The target is a bacterial glutaminyl-tRNA synthetase.

Target sequence: MKKLLFIFLFAIIASCSNSAEKTFITKASCGQCQFGIDSQKGCDLALKIDDKAYFVDGAKIDDFGDAHDKNIGLCNVIRKVSVTGKIENNRFKASAIKIVE

Starting antibody Fv, with heavy (HC) and light (LC) chains each numbered sequentially: VH: EVQLQESGPSLVKPSQTLSLTCSVTGDSVILYEDSWIRKFPGNKLEYMGYITFLGSTYYHPSLKSRISITRDTSKNQYYLQLNSVTTEDTATYYCARDLGDYWGQGTSVTVSS VL: DIVLTQSPATLSVTPGDSVSLSCRASQSVYRNLHWYQQKSHESPRLLIKYSSTLASGIPSRFSGSGSGTDFTLSINSVETEDFGMYFCQQGLSTLYTFGGGTKLEIK

Structure prediction before any mutation:
């Protein structure tokens, strides 16, 4: 009884985080600076998906050039990206991300 | 090259439904956010709403009860429906892509008895 | 509900002048502020996206600056083809809004 309940609870938690990955186009920028996310300090890569913003795991803001460049840096501008991944635990788990435009 | 072209009636009677089509050549409608924007007499612009590449729709609150934006990915088209029109809906209607990287030429719609 | 206030409503200049157009947001839009030009009998044209990024094909005499609530479009040495309406637009919320516009006209 106790073992079956633990396994069932563990499976429910895993099921909440276990969705198929999708490839789509969206907006990327500094979550704190451009999307107003206040759950962590800094200048961290985030995606805006259907008017919700998610910090990204699997890529860093500096992976896309000089982040503080005034014209292309993701601390200063919002750029369109092609992403592959899924949302888990209120974060975007990216397996691929590429600048578009 | 991406091109957008509006089509539909130029005259609609009050209380009827305005239906417009945006035909897109070039990239697929699922790769972009696609919008309807109108310009009233007097040079005021209103962002009516948009459809995301995921298919979610967002509408101006003043229009939310009467507006519908849909798309047909197989025809590379998206559509505006505006129900229960009045003379206040007389405007030039534009389809636009993303931030307005591309705009249609616009279509003039008059709502008149 | 984000209101964009553009000033001045009309700006009369001589070609060759340098000008600045203002857009003020009722709350922070961060850098989600875009500028458009519309000449008579034409569709709007994107000039500046995300406060300061020049759109493709736009001459370098156009520039943008600002973040948060206060934004500026600058035209260095106005040319005759620049006269027309200029609009700002915020893209932060689910309700995108335009400013009321600035008319740039020949003095």
């Amino acid at each position: 009884m106790k073992k079956l309940l633990f396994i069932f609870l563990f499976a429910i938690i895993a099921s909440c985080s276990n969705s198929a990955e999708k490839t789509f186009i969206t907006k990327a920028s500094c979550g704190q600076c451009q999307f107003g996310i206040d759950s962590q300090k800094g200048c961290d890569l985030a995606l805006k998906i259907d008017d919700k913003a998610y910090f990204v795991d699997g890529a860093k803001i500096d992976d896309f050039g000089d982040a503080h460049d005034k014209n292309i840096g993701l601390c200063n501008v919002i750029r369109k990206v092609s992403v592959t991944g899924k949302i888990e635990n209120n974060r975007f788990k990216a397996s691929a991300i590429k600048i578009v435009e | 090259e991406v091109q957008l072209q509006e089509s539909g009636p130029s005259l609609v009677k009050p209380s009827q439904t305005l239906s417009l089509t945006c035909s897109v050549t070039g990239d697929s409608v699922i790769l972009y956010e696609d919008s309807w924007i109108r310009k009233f007499p007097g040079n005021k612009l209103e962002y009516m709403g948009y459809i995301t590449f995921l298919g979610s729709t967002y509408y101006h609150p003043s229009l939310k009860s009467r507006i519908s934006i849909t798309r047909d990915t197989s025809k590379n088209q998206y559509y505006l429906q505006l129900n229960s029109v009045t003379t206040e809906d007389t405007a030039t209607y534009y389809c636009a892509r993303d931030l307005g990287d591309y705009w249609g030429q616009g279509t003039s719609v008059t709502v008149s008895s | 509900d984000i209101v964009l206030t553009q000033s001045p409503a009309t700006l009369s200049v001589t070609p060759g002048d340098s000008v600045s157009l203002s857009c003020r947001a009722s709350q922070s839009v961060y850098r989600n502020l875009h500028w458009y030009q519309q000449k008579s009998h034409e569709s709007p044209r994107l000039l500046i996206k995300y406060s300061s990024t020049l759109a493709s094909g736009i001459p370098s005499r156009f520039s943008g600056s600002g973040s948060g609530t206060d934004f500026t479009l600058s035209i260095n040495s106005v040319e005759t083809e620049d006269f027309g309406m200029y609009f700002c637009q915020q893209g932060l919320s689910t309700l995108y809004t335009f400013g009321g516009g600035t008319k740039l006209e020949i003095k």

All structures and effects here are computed, with outcomes resting on a predicted score for the interface rather than on measurement.

## Candidate 1

HC L54W + HC S56D + LC R31K replaces a leucine against target F24, a serine hydrogen-bonded to target D50, and an arginine contacting target Q34 and N76. The candidate ranks lower than the starting design. It cannot be placed reliably; repulsion between the new aspartate and D50 is one possible cause.

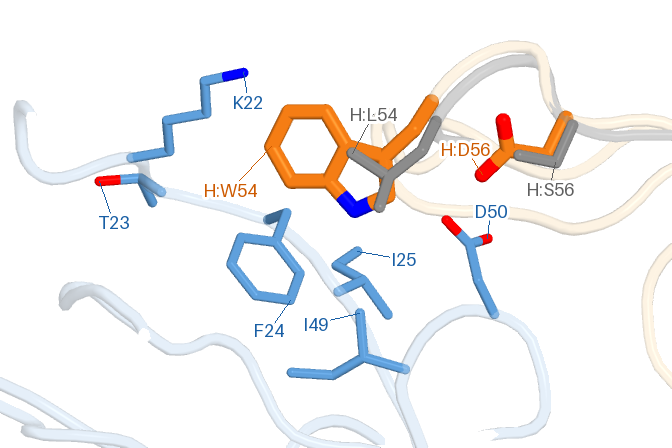
HC L54W + HC S56D overlaid on the earlier pose near target F24 and D50, with old side chains gray, new ones orange and target residues blue. Throughout, dashed lines are the polar contacts of just the one model drawn; the text counts only contacts that most of the models share.

## Candidate 2

HC Y58E + LC R31K removes a tyrosine resting on target D51 and again changes the arginine beside target Q34 and N76. The modelled interface deteriorates, leaving no dependable pose. Glutamate may be unwelcome beside acidic D51, though its effect is not isolated.

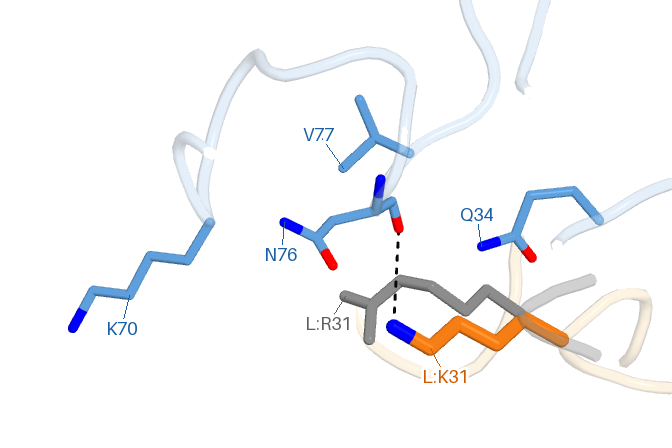
LC R31K near target Q34 and N76.

## Candidate 3

HC T52S trims a methyl group from a threonine hydrogen-bonded to target D50. This is a better predicted binder and becomes the current lead. Serine keeps the bond, suggesting that the hydroxyl is the useful part and fits more easily without the methyl.

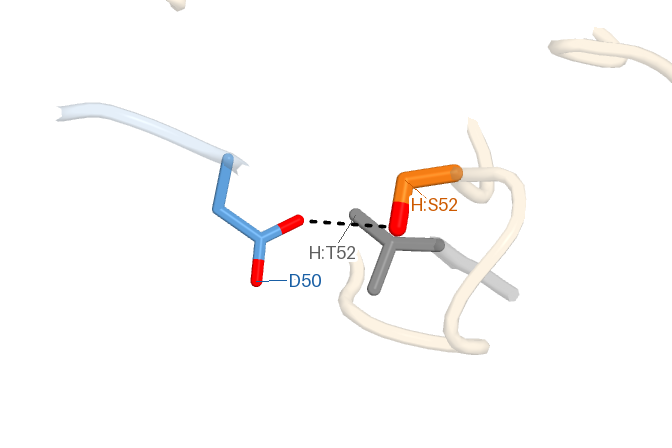
HC T52S beside target D50.

## Candidate 4

HC E33Y + HC D98Q neutralizes two acids that form salt bridges with target K27 and K80, respectively. The candidate is expected to be a much weaker binder than the current lead. Its placement is uncertain, plausibly because both lysines lose a charged partner at once.

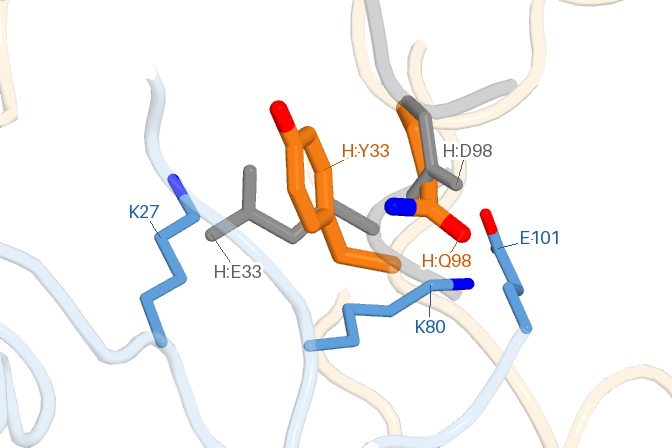
HC E33Y + HC D98Q overlaid on the earlier pose near target K27 and K80.

## Candidate 5

HC Y32I changes a tyrosine that only grazes target K80. The result is inferior by the score, with no trustworthy pose. So faint a contact does not explain the loss; the ring may help shape its own loop.

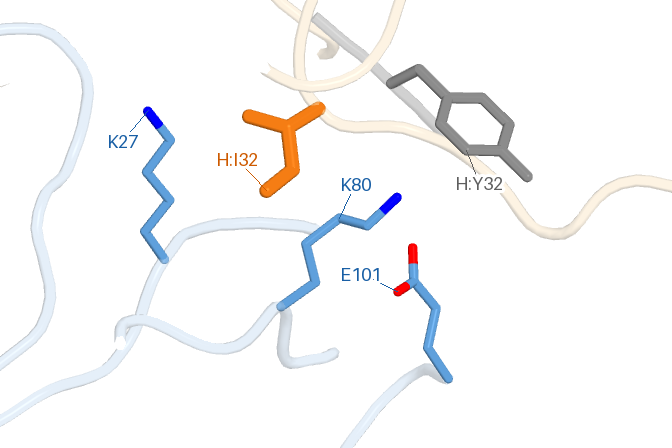
HC Y32I overlaid on the earlier pose near target K27 and K80.

## Candidate 6

HC Y32R + HC Y58E + LC Y50F alters three tyrosines: the first skims target K80, the second lies against D50, and the third against V77 and I78. The candidate ranks far lower and finds no secure placement. Arginine near K80 and glutamate near D50 could each introduce repulsion.

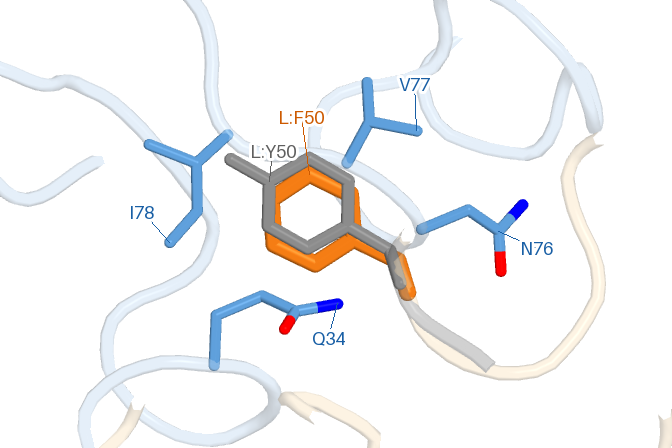
LC Y50F overlaid on the earlier pose near target V77 and I78.

## Candidate 7

LC Y30F + LC N32L + LC Y96D changes a ring against target C33 and G36, an amide bonded to the target Q34 backbone, and a tyrosine hydrogen-bonded to target K27. The modelled interface deteriorates sharply, and the pose is unresolved. Leucine cannot reproduce the amide's hydrogen bond, but any of the three could be responsible.

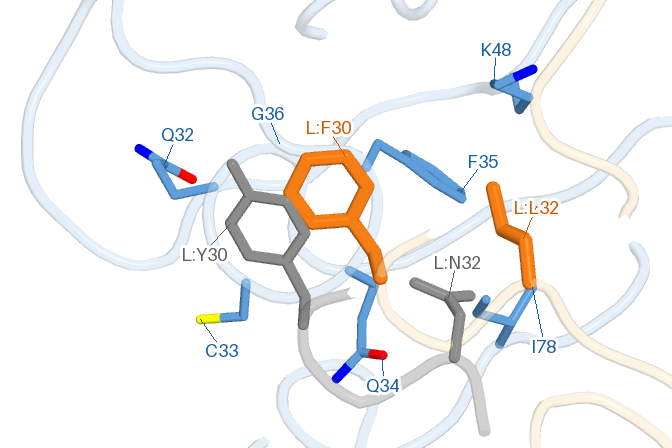
LC Y30F + LC N32L near target C33, Q34 and G36.

## Candidate 8

HC S52R + HC L54G replaces the serine bonded to target D50 and the leucine touching target F24. A much poorer predicted binder results, without a reliable pose. Arginine may be too large here despite its complementary charge, while glycine gives up a hydrophobic contact.

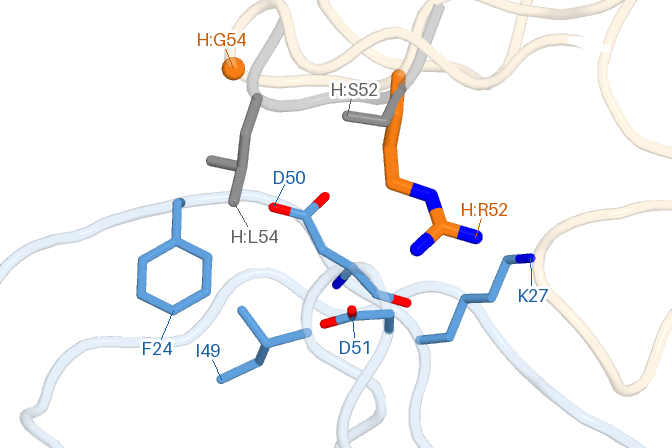
HC S52R + HC L54G overlaid on the earlier pose near target F24 and D50.

## Candidate 9

LC Y30R exchanges the tyrosine lying against target C33 and G36. On its own, it makes the candidate far inferior by the score. No convincing pose emerges, suggesting that this helical patch suits a broad ring better than a flexible, charged chain.

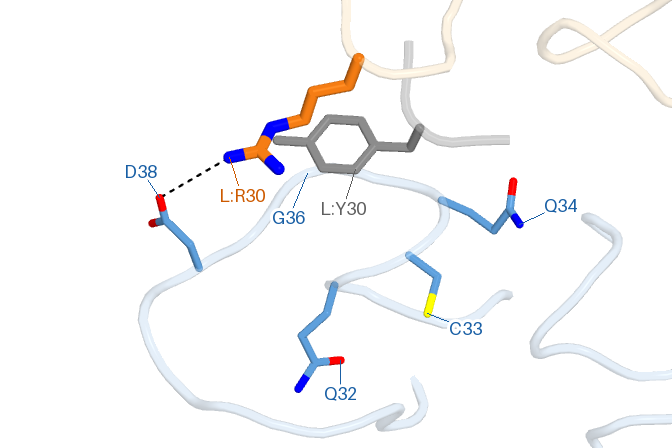
LC Y30R near target C33 and G36.

## Candidate 10

HC D98T removes the aspartate paired with target K80. The candidate is expected to be a much weaker binder, and its position is uncertain. Threonine cannot form a salt bridge, so this single substitution points to the charge pair as an anchor.

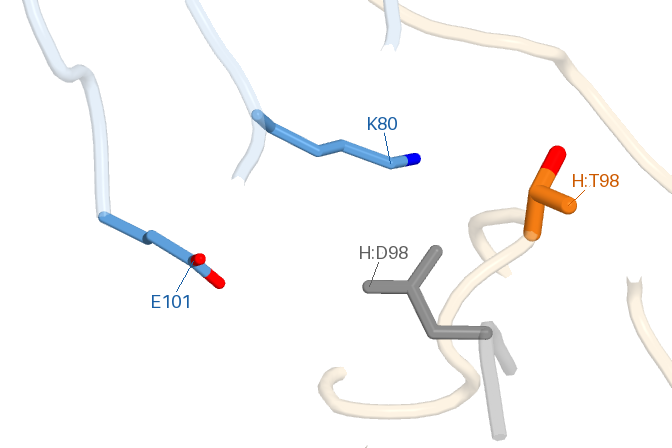
HC D98T near target K80 and E101.

## Candidate 11

LC Y30A + LC T53G + LC T94Y changes the ring against target C33 and G36, a threonine bonded to the target K70 backbone, and another touching target D51. The combination ranks lower. Alanine merely brushes C33 and Q34, glycine makes no lasting contact, and tyrosine still meets D51. The two truncations probably cost more than the new ring returns.

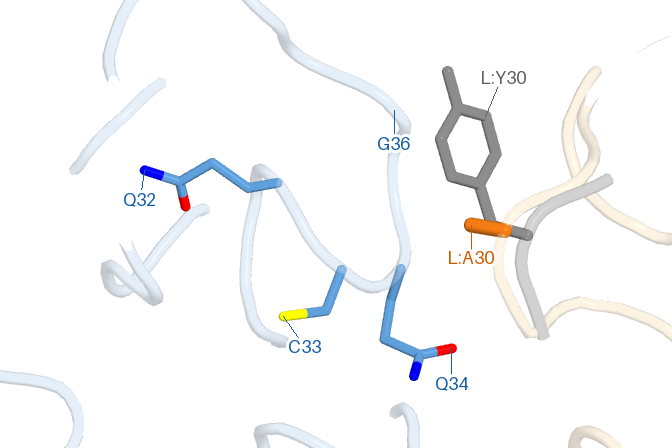
LC Y30A near target C33, Q34 and G36.

## Candidate 12

HC F53P + LC R31K replaces a phenylalanine touching target I25, T26, K27 and K80, and the arginine against target N76. The modelled interface improves, and both substitutions enter the current lead.

The pose shifts. Proline meets target F24, while lysine contacts target Q34 and N76 and bonds to the N76 backbone. HC L31 trades its bond to target K80 for a backbone pairing with I25, HC Y32 reaches target I25, and HC L54 reaches target K22. Closer fit along this strand may outweigh the loss of the salt bridge between HC E33 and target K27. LC R31K also appeared in two lower-ranking candidates, so its own contribution is unclear.

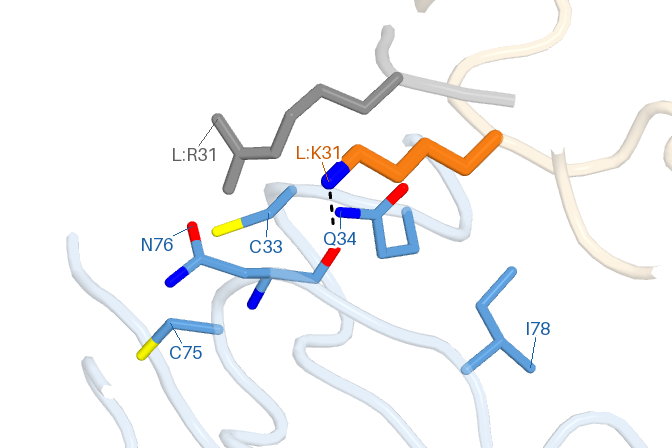
LC R31K near target Q34 and N76.

## Candidate 13

HC Y32M + LC Y30H + LC K31G changes side chains touching target I25, Q34 and G36, and Q34 and N76, respectively. This is a far poorer predicted binder. Methionine still touches I25 and histidine bonds to the target C33 backbone, but glycine retains only its main-chain bond to Q34. Losing the N76 and G36 contacts may account for the drop.

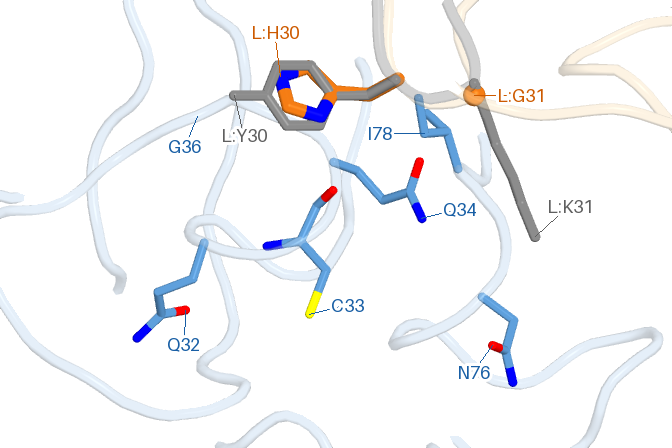
LC Y30H + LC K31G near target C33, Q34 and N76.

## Candidate 14

HC L31F + HC S52A alters the residue paired with the target I25 backbone and the serine bonded to target D50. The candidate is inferior by the score. Phenylalanine preserves the pairing and adds contact with target T23, but alanine scarcely reaches D50. The missing hydroxyl is the likelier cause.

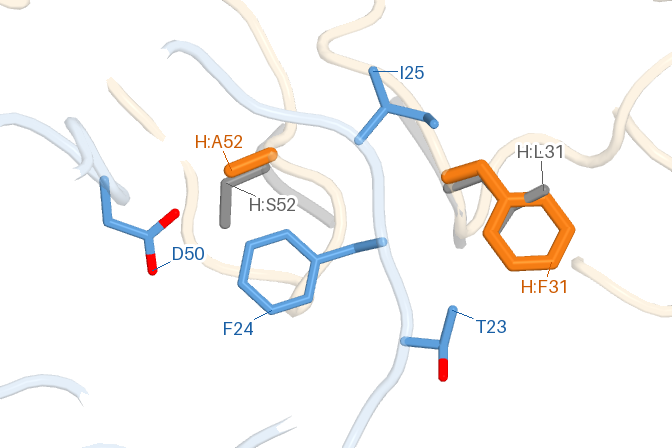
HC L31F + HC S52A near target T23, I25 and D50.

## Candidate 15

HC L99F + LC G91D replaces a leucine just brushing target K27 and a glycine whose backbone bonds to that lysine. The pair is expected to give a stronger binder and joins the current lead. Phenylalanine rests against target T26 and K80, aspartate forms a salt bridge with K27, and HC D98 gains contact with K80. Added surface and a restored charge partner for K27 may both help.

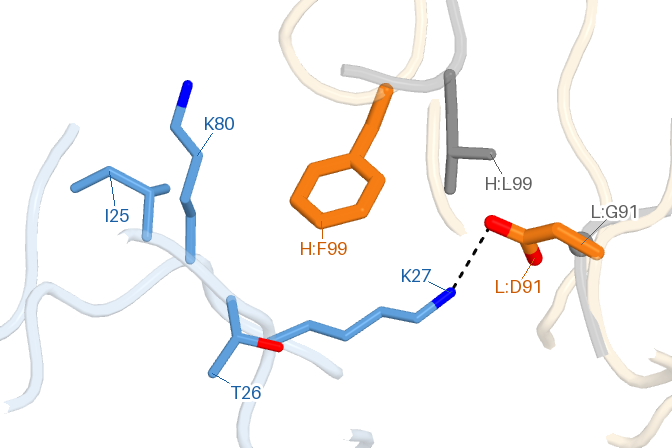
HC L99F + LC G91D near target T26, K27 and K80.

## Candidate 16

HC D98E + LC L92F lengthens the acid paired with target K80 and enlarges a leucine whose backbone bonds to target K48. The candidate ranks far lower. Phenylalanine keeps the K48 bond, but glutamate leaves K80 and only grazes target I25 and K27. LC K31 also loses its backbone bond to target Q34. The salt bridge seems to need aspartate's length as well as its charge, though phenylalanine may share responsibility.

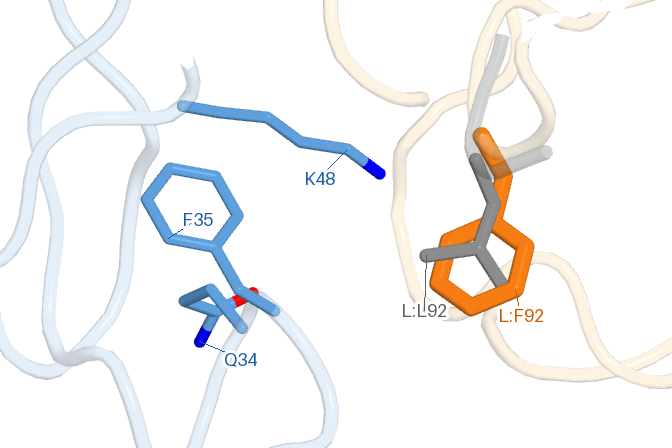
LC L92F near target F35 and K48.

## Candidate 17

HC L31M + LC Y50H + LC T94A changes the leucine paired with the target I25 backbone, a tyrosine against target K27 and I78, and a threonine touching target D51. The combination is superior by the score and becomes the current lead.

Methionine touches target F24 and pairs through its backbone with both T23 and I25. Histidine keeps the old contacts and bonds to the I78 backbone, while alanine adds a main-chain bond to D51. HC I30 gains contact with target F24 and I25, and HC L54 with target I49. The extra backbone bonding probably helps, although no substitution is isolated.

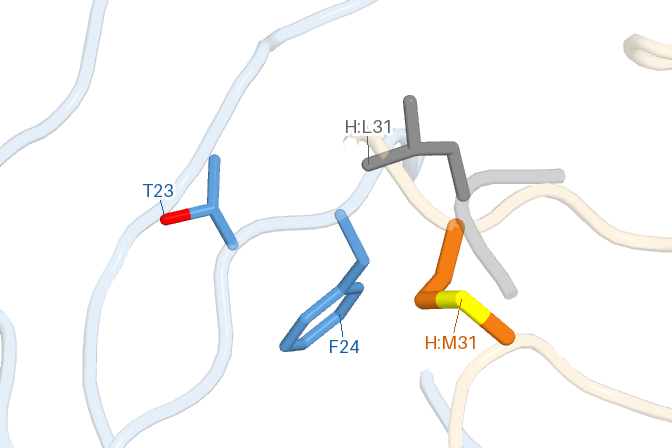
HC L31M beside target T23 and F24.

## What the target favors

Candidate 17 is the best design overall, ranking far above the start with a confidently modelled interface. It carries HC L31M + T52S + F53P + L99F and LC R31K + Y50H + G91D + T94A.

Final sequence: VH: EVQLQESGPSLVKPSQTLSLTCSVTGDSVIMYEDSWIRKFPGNKLEYMGYISPLGSTYYHPSLKSRISITRDTSKNQYYLQLNSVTTEDTATYYCARDFGDYWGQGTSVTVSS VL: DIVLTQSPATLSVTPGDSVSLSCRASQSVYKNLHWYQQKSHESPRLLIKHSSTLASGIPSRFSGSGSGTDFTLSINSVETEDFGMYFCQQDLSALYTFGGGTKLEIK

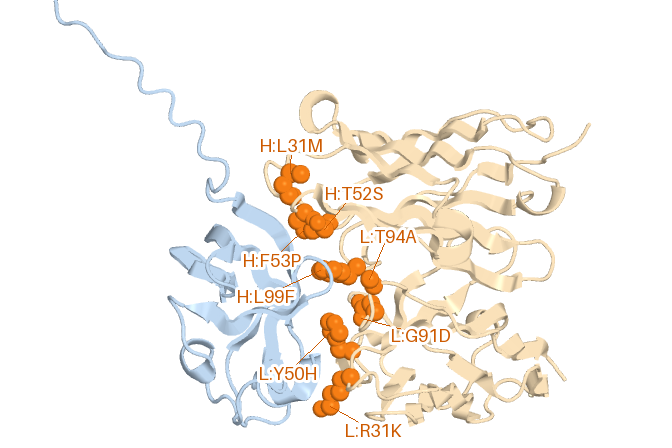
The final complex, with the target pale blue, the binder pale orange and side chains differing from the start as orange spheres.

The predictions favor backbone pairing between HC 31 and target T23 and I25, with nonpolar side chains at HC 30, 31, 53 and 54 around target F24. Target K80 is best served by aspartate at HC 98, and target D50 by a small hydroxyl at HC 52. From combined substitutions, the models also support an acid at LC 91 for target K27, a neighboring ring at HC 99, and histidine at LC 50 for target I78. Around target Q34, they favor tyrosine at LC 30 and hydrogen-bonding side chains at LC 31 and 32.

The predictions argue against replacing HC D98, HC Y32 or LC Y30 and, less directly, against placing acids beside target D50 and D51 or stripping contacting side chains down to glycine.